Shaping a minibinder against an HDIG domain protein

How does a small helical protein grip a surface where aromatic rings and leucines lie among charged and polar groups? It must cover the oily patches while offering partners to the polar atoms it cuts off from water. That is the problem posed by this site on an HDIG domain-containing protein from Pseudobutyrivibrio.

The target sequence: MRVINVSEIKPGMILAEKLVSPRGQILAEAGASITAQQLLHASYYGIEQIAIQDEEEAIDKYYDEAPDEFIGETQSWRILNSKEFKEFKQAYNRCTDKLEAIITDFVERKVPINNDEIIDEIHMVFEKHSTGLGIMAMMLNIQELDASTFQHCVNVAIISRVCGGWIGITDETELDVLTMCGLYHDIGKSLVPHSILTKADKLTDEEFARMAEHPLLGYNLLLDAELDRRIKLAALQHHERNDGSGYPYGLTKDFISPFSKIVAITDVYDAMTADRCYRAGICPFEVIAQFQREDRAKYDQHILQVFLENIAESYISTGVLLSDGSRGIISMINKKSLSSPLIKLDDGSFVDLRERTELFIRACI

The starting minibinder, 76 residues long: MKLDKDYKEFVKYLKEIFEDFGNDPEKFKKALKKYIDAIGSKNFKPIDPSGNTPIPPAKMKKRYYKFAKQLLKELE

The predicted pose of the binder on its target:
């Protein structure tokens, strides 16, 4: 093991220690081969030094086994280099800027909320992309160091609108309300002390009590806005769970608004994926596995199943690195085991992760 | 501590969702009874996969149990 500067790293070096983001999220596990995409993510997060294993032997093996065309043709590489993604990212950034202005002006200056421009921008994003799967693929390639609360809210808005379509909502007025449920769900954080909002460690009981106020604070802020009641309910309820294990009130499913049940899932999904920008060691199939390990009573099971199935389907044809160092693409999902897809390896053979339980997806490439 | 204000706020919130029961008081009372039973249970554990949100304090759970029982009495 030796520690080297990121500038000295070459594709094929093997991590001696797990690579973590500044916020503690695993970018790559120990023993993983370092990819060009992981180097991009490490540089993006300002990581300066990485611990690696046997430098000469690992470099030579990786370099000989990793064809350049495969790396250049992964789904992520194609998306990041496309005109379509550039346009999507520009629209996304405009949404984030508009939302920040709307919320700041409303909370600090009592300017009424006007959604016309941000909703129009979201409409254009959805008109330009033919499927919710395409939008989700674009979302997964948005990279942001220290992403803001407003970026999270735009993410949840877009993901919730996509999810609404997946569960069969076709009325544009209903989808607009659902989008706004996502946009404003965290508005109450404007009134939580910054030191609590940005704390990296677990909150004390007193700090949790202050953070746990943001749903009620958001609800009360939105009472002064002329918005659909479901938007203010989503602000209040997005941390409630169907079995009463949530907060602030411990509501059970009969007291949770249907759109709040969608936002509860999409909020958790975004929180679990937001700091990873698709670097090795963290992937959405682990997110799927974590949702499926939860008590079945916590989330609406129909919404969750539809959401997770479509998330998994969005990764078909995505390049992967398996835990044994082998490479391939996701060929098929299994609806009965969403975290364990069928992988087509680079040599043309197949691995069914339902049958090879010792293997897991280490990274999407 | 402003428990009467907190109770009124709790009730105001629950009235907002009453429309979801088609303005049917019997469906609302039935759901409220289920809520009282669930929140009184020792089996609830909050889950937050992000790891940044701690378990809510037990006294918040006890408070809302009292509020819900008080509301049920007022509806009967």
């Amino acid at each position: 093991m030796r520690v080297i500067n990121v500038s000295e790293i070459k594709p094929g070096m093997i991590l001696a220690e797990k690579l973590v983001s500044p916020r503690g999220q695993i970018l790559a596990e120990a023993g993983a081969s370092i990819t060009a995409q992981q180097l991009l993510h490490a540089s993006y997060y300002g990581i300066e030094q990485i611990a690696i294993q046997d430098e000469e032997e690992a470099i030579d093996k990786y370099y000989d086994e990793a064809p350049d065309e495969f790396i250049g043709e992964t789904q992520s590489w194609r998306i990041l280099n496309s005109k379509e993604f550039k346009e999507f990212k520009q629209a996304y950034n405009r949404c984030t800027d508009k939302l920040e202005a709307i919320i700041t002006d409303f909370v600090e200056r009592k300017v009424p909320i006007n959604n016309d421009e941000i909703i129009d921008e979201i409409h254009m994003v959805f008109e330009k992309h033919s499927t919710g799967l395409g939008i989700m693929a674009m979302m997964l390639n948005i990279q942001e160091l220290d992403a803001s609360t407003f970026q999270h809210c735009v993410n949840v808005a877009i993901i919730s609108r996509v999810c609404g379509g997946w569960i069969g909502i076709t009325d544009e007025t209903e989808l607009d309300v659902l989008t706004m449920c996502g946009l404003y769900h965290d508005i109450g954080k404007s009134l939580v002390p910054h030191s609590i909002l940005t704390k990296a460690d677990k909150l004390t009981d007193e700090e949790f009590a202050r953070m746990a106020e943001h749903p009620l604070l958001g609800y009360n802020l939105l009472l002064d806005a002329e918005l659909d009641r479901r938007i203010k309910l989503a602000a209040l309820q997005h941390h409630e769970r169907n079995d009463g294990s949530g907060y602030p009130y411990g509501l059970t499913k009969d007291f949770i608004s249907p759109f709040s049940k969608i936002v509860a899932i999409t909020d958790v999904y975004d929180a679990m994926t937001a700091d990873r920008c698709y670097r090795a060691g963290i992937c959405p199939f682990e997110v799927i596995a974590q949702f499926q390990r939860e008590d079945r009573a916590k989330y609406d099971q129909h919404i969750l199943q539809v959401f997770l199935e479509n998330i998994a389907e969005s990764y078909i044809s995505t390049g992967v690195l398996l835990s044994d160092g082998s490479r391939g693409i996701i060929s098929m999902i299994n609806k009965k085991s969403l975290s364990s897809p069928l992988i087509k390896l680079d040599d043309g053979s197949f691995v069914d992760l339902r049958e090879r339980t010792e293997l897991f997806i280490r990274a999407c490439i | 501590m402003k428990l009467d204000k907190d109770y009124k706020e709790f009730v105001k919130y629950l009235k907002e969702i009453f429309e979801d029961f088609g303005n049917d008081p019997e469906k609302f009372k039935k759901a409220l009874k289920k809520y009282i039973d669930a929140i009184g249970s020792k089996n609830f554990k909050p889950i937050d996969p992000s790891g940044n949100t701690p378990i809510p304090p037990a006294k918040m759970k006890k408070r809302y149990y009292k509020f819900a029982k008080q509301l049920l009495k007022e509806l009967e």

Every structure and every verdict on binding here comes from calculation, and none from measurement. Each trial alters the reference, meaning the best design so far, and is judged against it.

What happens with E9→M/L14→S/K45→Q, two substitutions in the binder's first helix and one in a loop? The design is predicted to bind worse and is set aside. Beforehand, E9 only grazes the target, L14 rests against target F255, and K45 makes a backbone hydrogen bond to target K298. The variant cannot be placed reliably, so the cause remains uncertain.

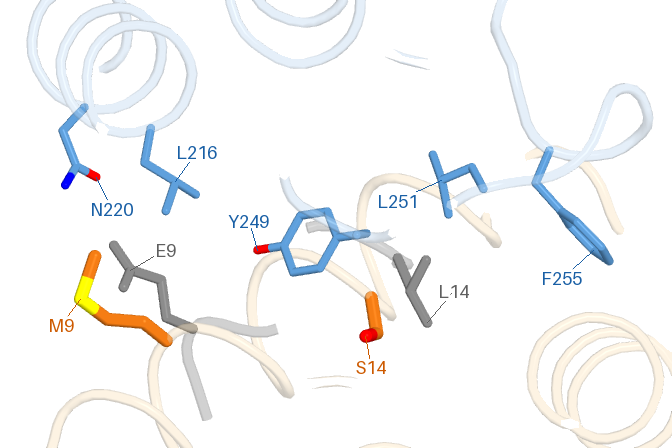
E9→M/L14→S is shown with old side chains in gray, new ones in orange, and target L216, N220, Y249, L251 and F255 in blue. The close-ups each come from a single predicted structure, whose polar contacts are dashed; the text goes by what most predictions agree on, which may be fewer bonds.

How does E19→K/K42→N fare? The predicted effect is positive, and this becomes the reference. In the first helix, position 19 still lies against target R229 but gives up its salt bridge, while position 42, in the second helix, has no lasting contact in either form. These contacts do not explain the gain.

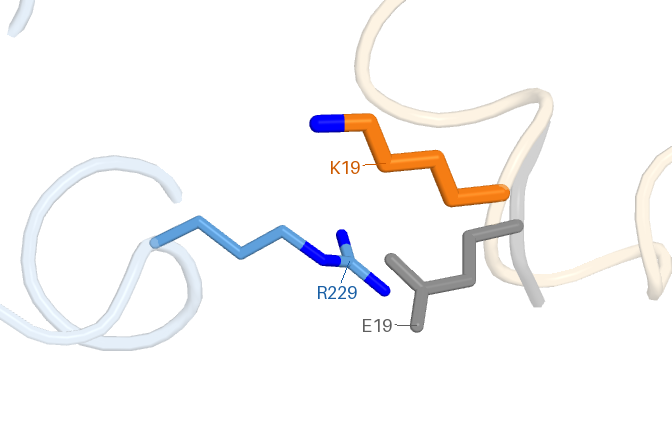
E19→K is shown beside target R229.

What about Y35→H/K45→R? The modelled interface deteriorates, so neither is kept. In the second helix, Y35 hydrogen-bonds to the backbone of target Y249 and covers G250, L251 and F255. Histidine keeps the last two but bonds to the backbone of target T252. Its shorter reach may be the cost, despite new hydrogen bonds from binder R45 and K61.

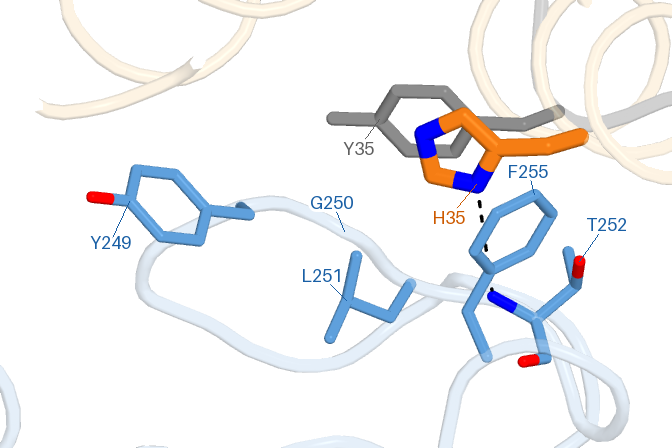
Y35→H is shown with target Y249, G250, L251, T252 and F255.

Where does Y13→H/P49→D/T53→E lead? The modelled interface improves greatly, and all three are carried forward. In the first helix, Y13 lies among target L233, L236, Y249 and L251 and bonds to Q237. H13 instead meets target Y219 and hydrogen-bonds to N220 and Y249, while binder I17 takes over L236, Y249 and L251. In the loop, E53 turns a glancing contact into a salt bridge with target K189, and position 49 stays unengaged. Better matching of polar and oily groups plausibly outweighs some lost packing on target F255, though no substitution can claim the credit alone.

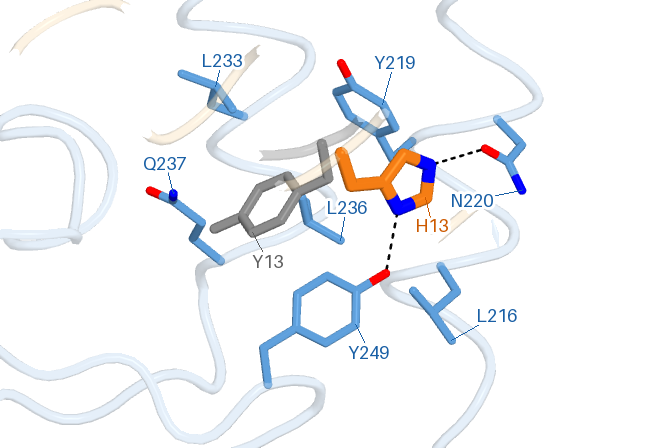
Y13→H is shown with target Y219, N220, L233, L236, Q237 and Y249.

What follows from A31→G/E53→L/P54→L? The calculation strongly disfavors it, and the reference stands. L53 cannot form the salt bridge to target K189, and its loop neighbor L54 keeps target F208 but loses M211. Position 31 only skims target F255 either way, although glycine may loosen the second helix. The binder also shifts, making blame hard to assign.

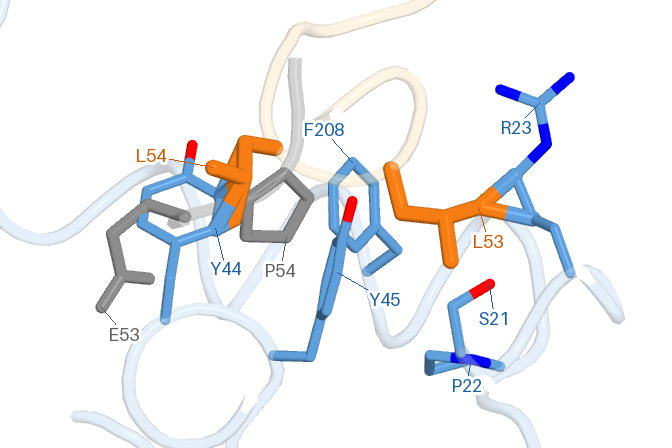
E53→L/P54→L is shown with target F208, Y44 and Y45, the old binder overlaid on the new pose.

How does the interface respond to F18→I/N42→T? Predicted binding is much worse, and the pair is dropped. In the first helix, F18 lies against target F255, while N42 hydrogen-bonds to the backbone of target G244. Neither replacement holds its contact. Both branch close to the backbone, which may limit their reach and strain their helices.

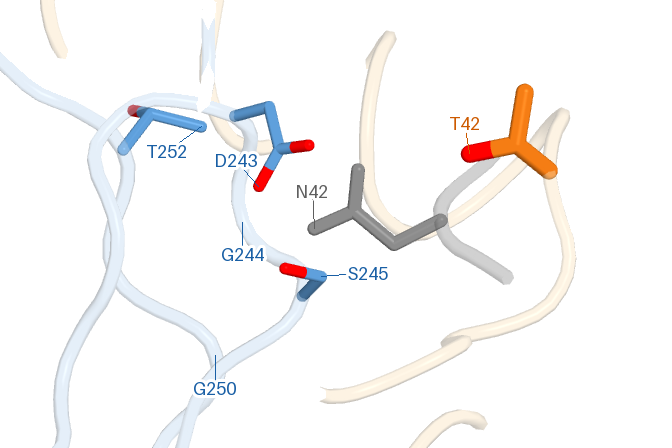
N42→T is shown near target D243, G244, S245, G250 and T252.

What does E16→N/P56→D do? Its predicted effect is negative, leaving the reference unchanged. In the first helix, N16 still hydrogen-bonds to target R229 and adds Y219, but lacks the charge for glutamate's salt bridge. In the third helix, D56 abandons proline's contact with target Y247, and the binder moves. Either loss could matter.

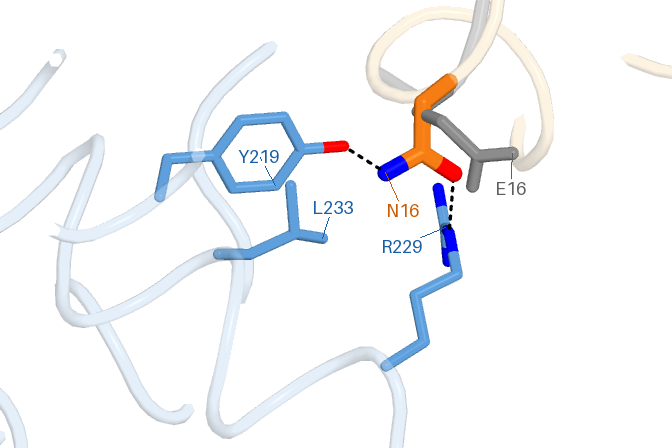
E16→N is shown with target Y219, R229 and L233.

And F10→L/N43→S? The modelled interface deteriorates sharply, and both are discarded. Loop position 43 has no stable contact before or after. L10 still touches target Y249, but the binder shifts, and both E9 and H13 lose their hydrogen bonds to target N220. The phenylalanine ring may hold the first helix where those bonds can form.

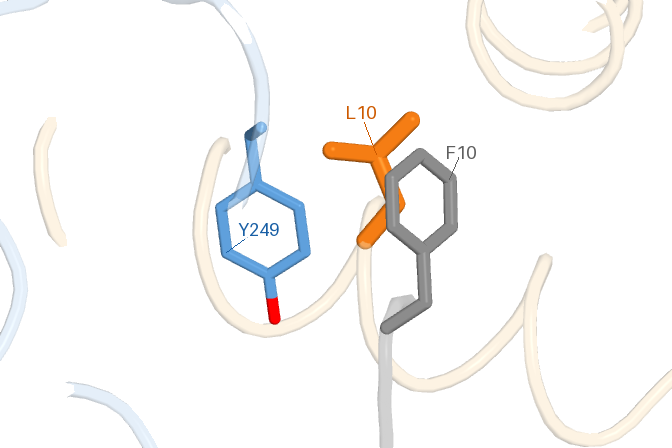
F10→L is shown beside target Y249.

What comes of A31→L/F44→S? The predicted effect is about neutral, so the reference is retained. Leucine settles against target F255, which alanine only brushes, while serine gives up the loop phenylalanine's contact with target S245. Gain and loss may cancel, or both may be unimportant.

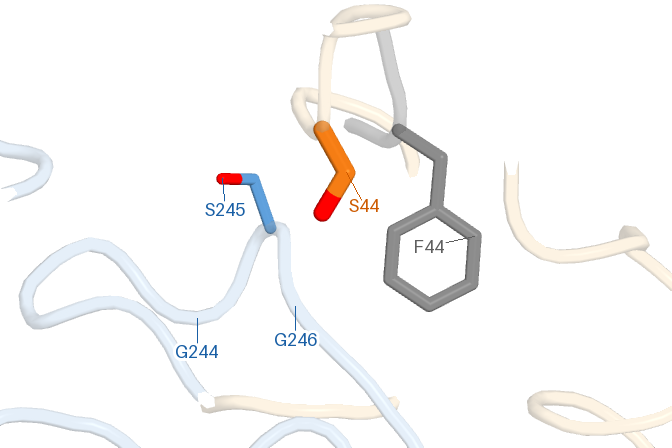
F44→S is shown with target G244, S245 and G246.

How is S50→M/I55→M judged? Predicted binding is essentially unchanged, and neither is adopted. Loop residue 50 trades target M272 for a broad patch comprising V268, Q290, F291, E294 and Y299. Position 55, in the third helix, still only grazes target F208. Touching more surface does not by itself secure a better prediction.

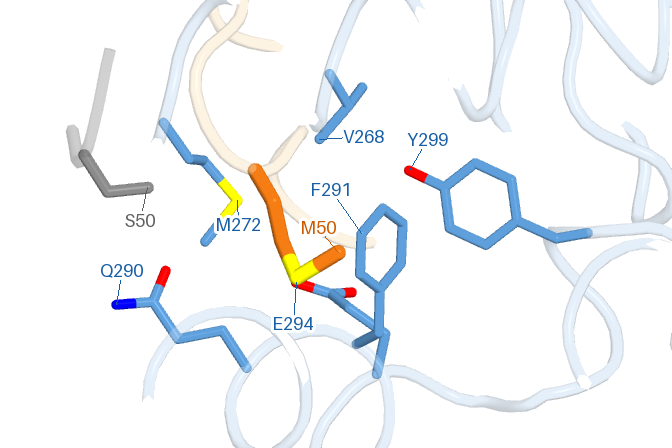
S50→M is shown with target V268, M272, Q290, F291, E294 and Y299, the old binder overlaid on the new pose.

What is the effect of N52→G/P57→L? The pair is favored by the calculation and joins the reference. Where P57 makes no lasting contact, L57 reaches from the third helix to target F208 and Y247, rings well suited to an oily side chain. The binder resettles, and its P56 moves from target Y247 to D205, F208 and A209. Position 52 stays unengaged, but glycine's flexibility in the loop may enable this arrangement.

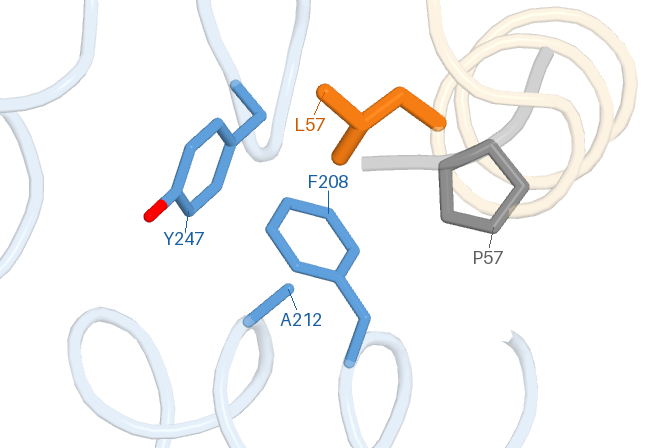
P57→L is shown with target F208, A212 and Y247.

What happens under E9→D/F21→I/A31→E? The design is predicted to bind far worse and is rejected. The shorter D9 loses the hydrogen bond to target N220, and I21, in the first helix, loses phenylalanine's hold on target D254 and F255. E31 remains peripheral, but binder K34 loses its salt bridge to target D254, perhaps because the new acid competes for the lysine.

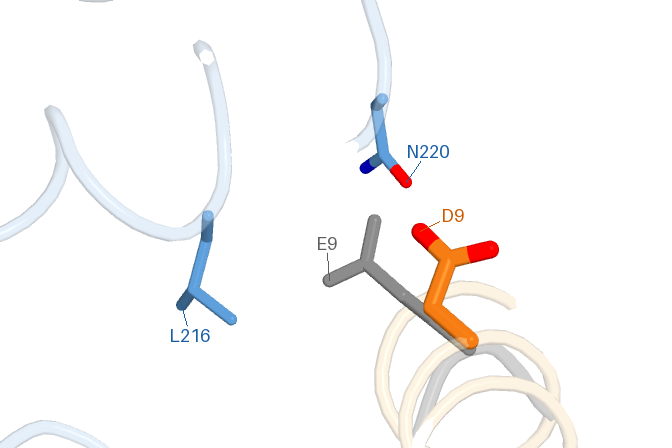
E9→D is shown beside target L216 and N220.

How about L14→M/N23→M? The calculation disfavors it, so the reference holds. L14 has no persistent target contact in this reference, whereas M14 reaches target Y249. Loop position 23 is unengaged either way. The contacts offer no clear reason for the decline.

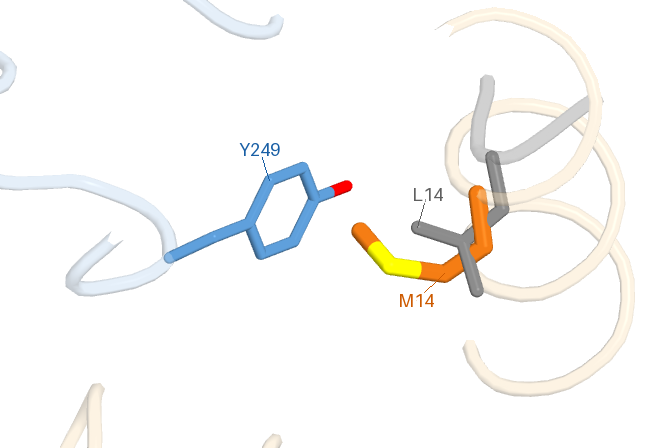
L14→M is shown beside target Y249.

The best design overall carries Y13→H/E19→K/K42→N/P49→D/N52→G/T53→E/P57→L. It is predicted to bind far better than the start, and its interface is modelled with confidence.

Its sequence: MKLDKDYKEFVKHLKEIFKDFGNDPEKFKKALKKYIDAIGSNNFKPIDDSGGEPIPLAKMKKRYYKFAKQLLKELE

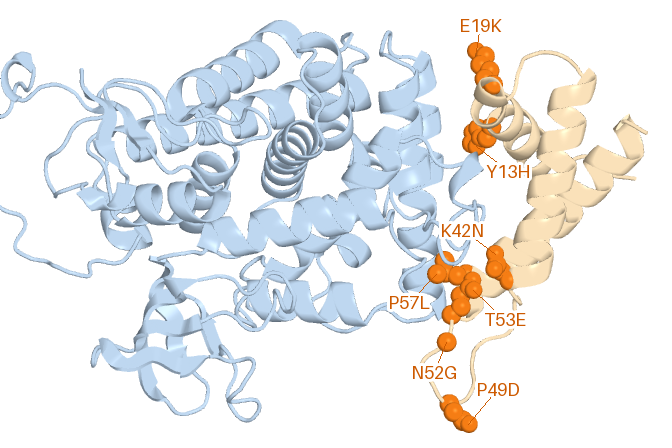
The final complex is shown with the target in pale blue, the binder in pale orange, and side chains that differ from the start as orange spheres.

So what does this target want? The predictions favor a hydrophobic center, with binder F10, I17, Y35 and Y64 around target Y249, and the rings of binder F18 and F21 on target F255. Beside it they favor matched polar groups: binder E9 and H13 hydrogen-bonding to target N220, acidic E16 and D20 facing target R229, and basic K34 facing target D254. In the third helix they favor nonpolar P56 and L57 over the patch around target F208 and Y247. Binder N42 and E53 arrive with gains, but are not among the final design's steady contacts.

The predictions disfavor designs that shrink the aromatics at binder positions 10, 18, 21 or 35, shorten E9, neutralize E16 or put an acid at 56. Since each of those substitutions travels with others, these are cautions inferred from combinations.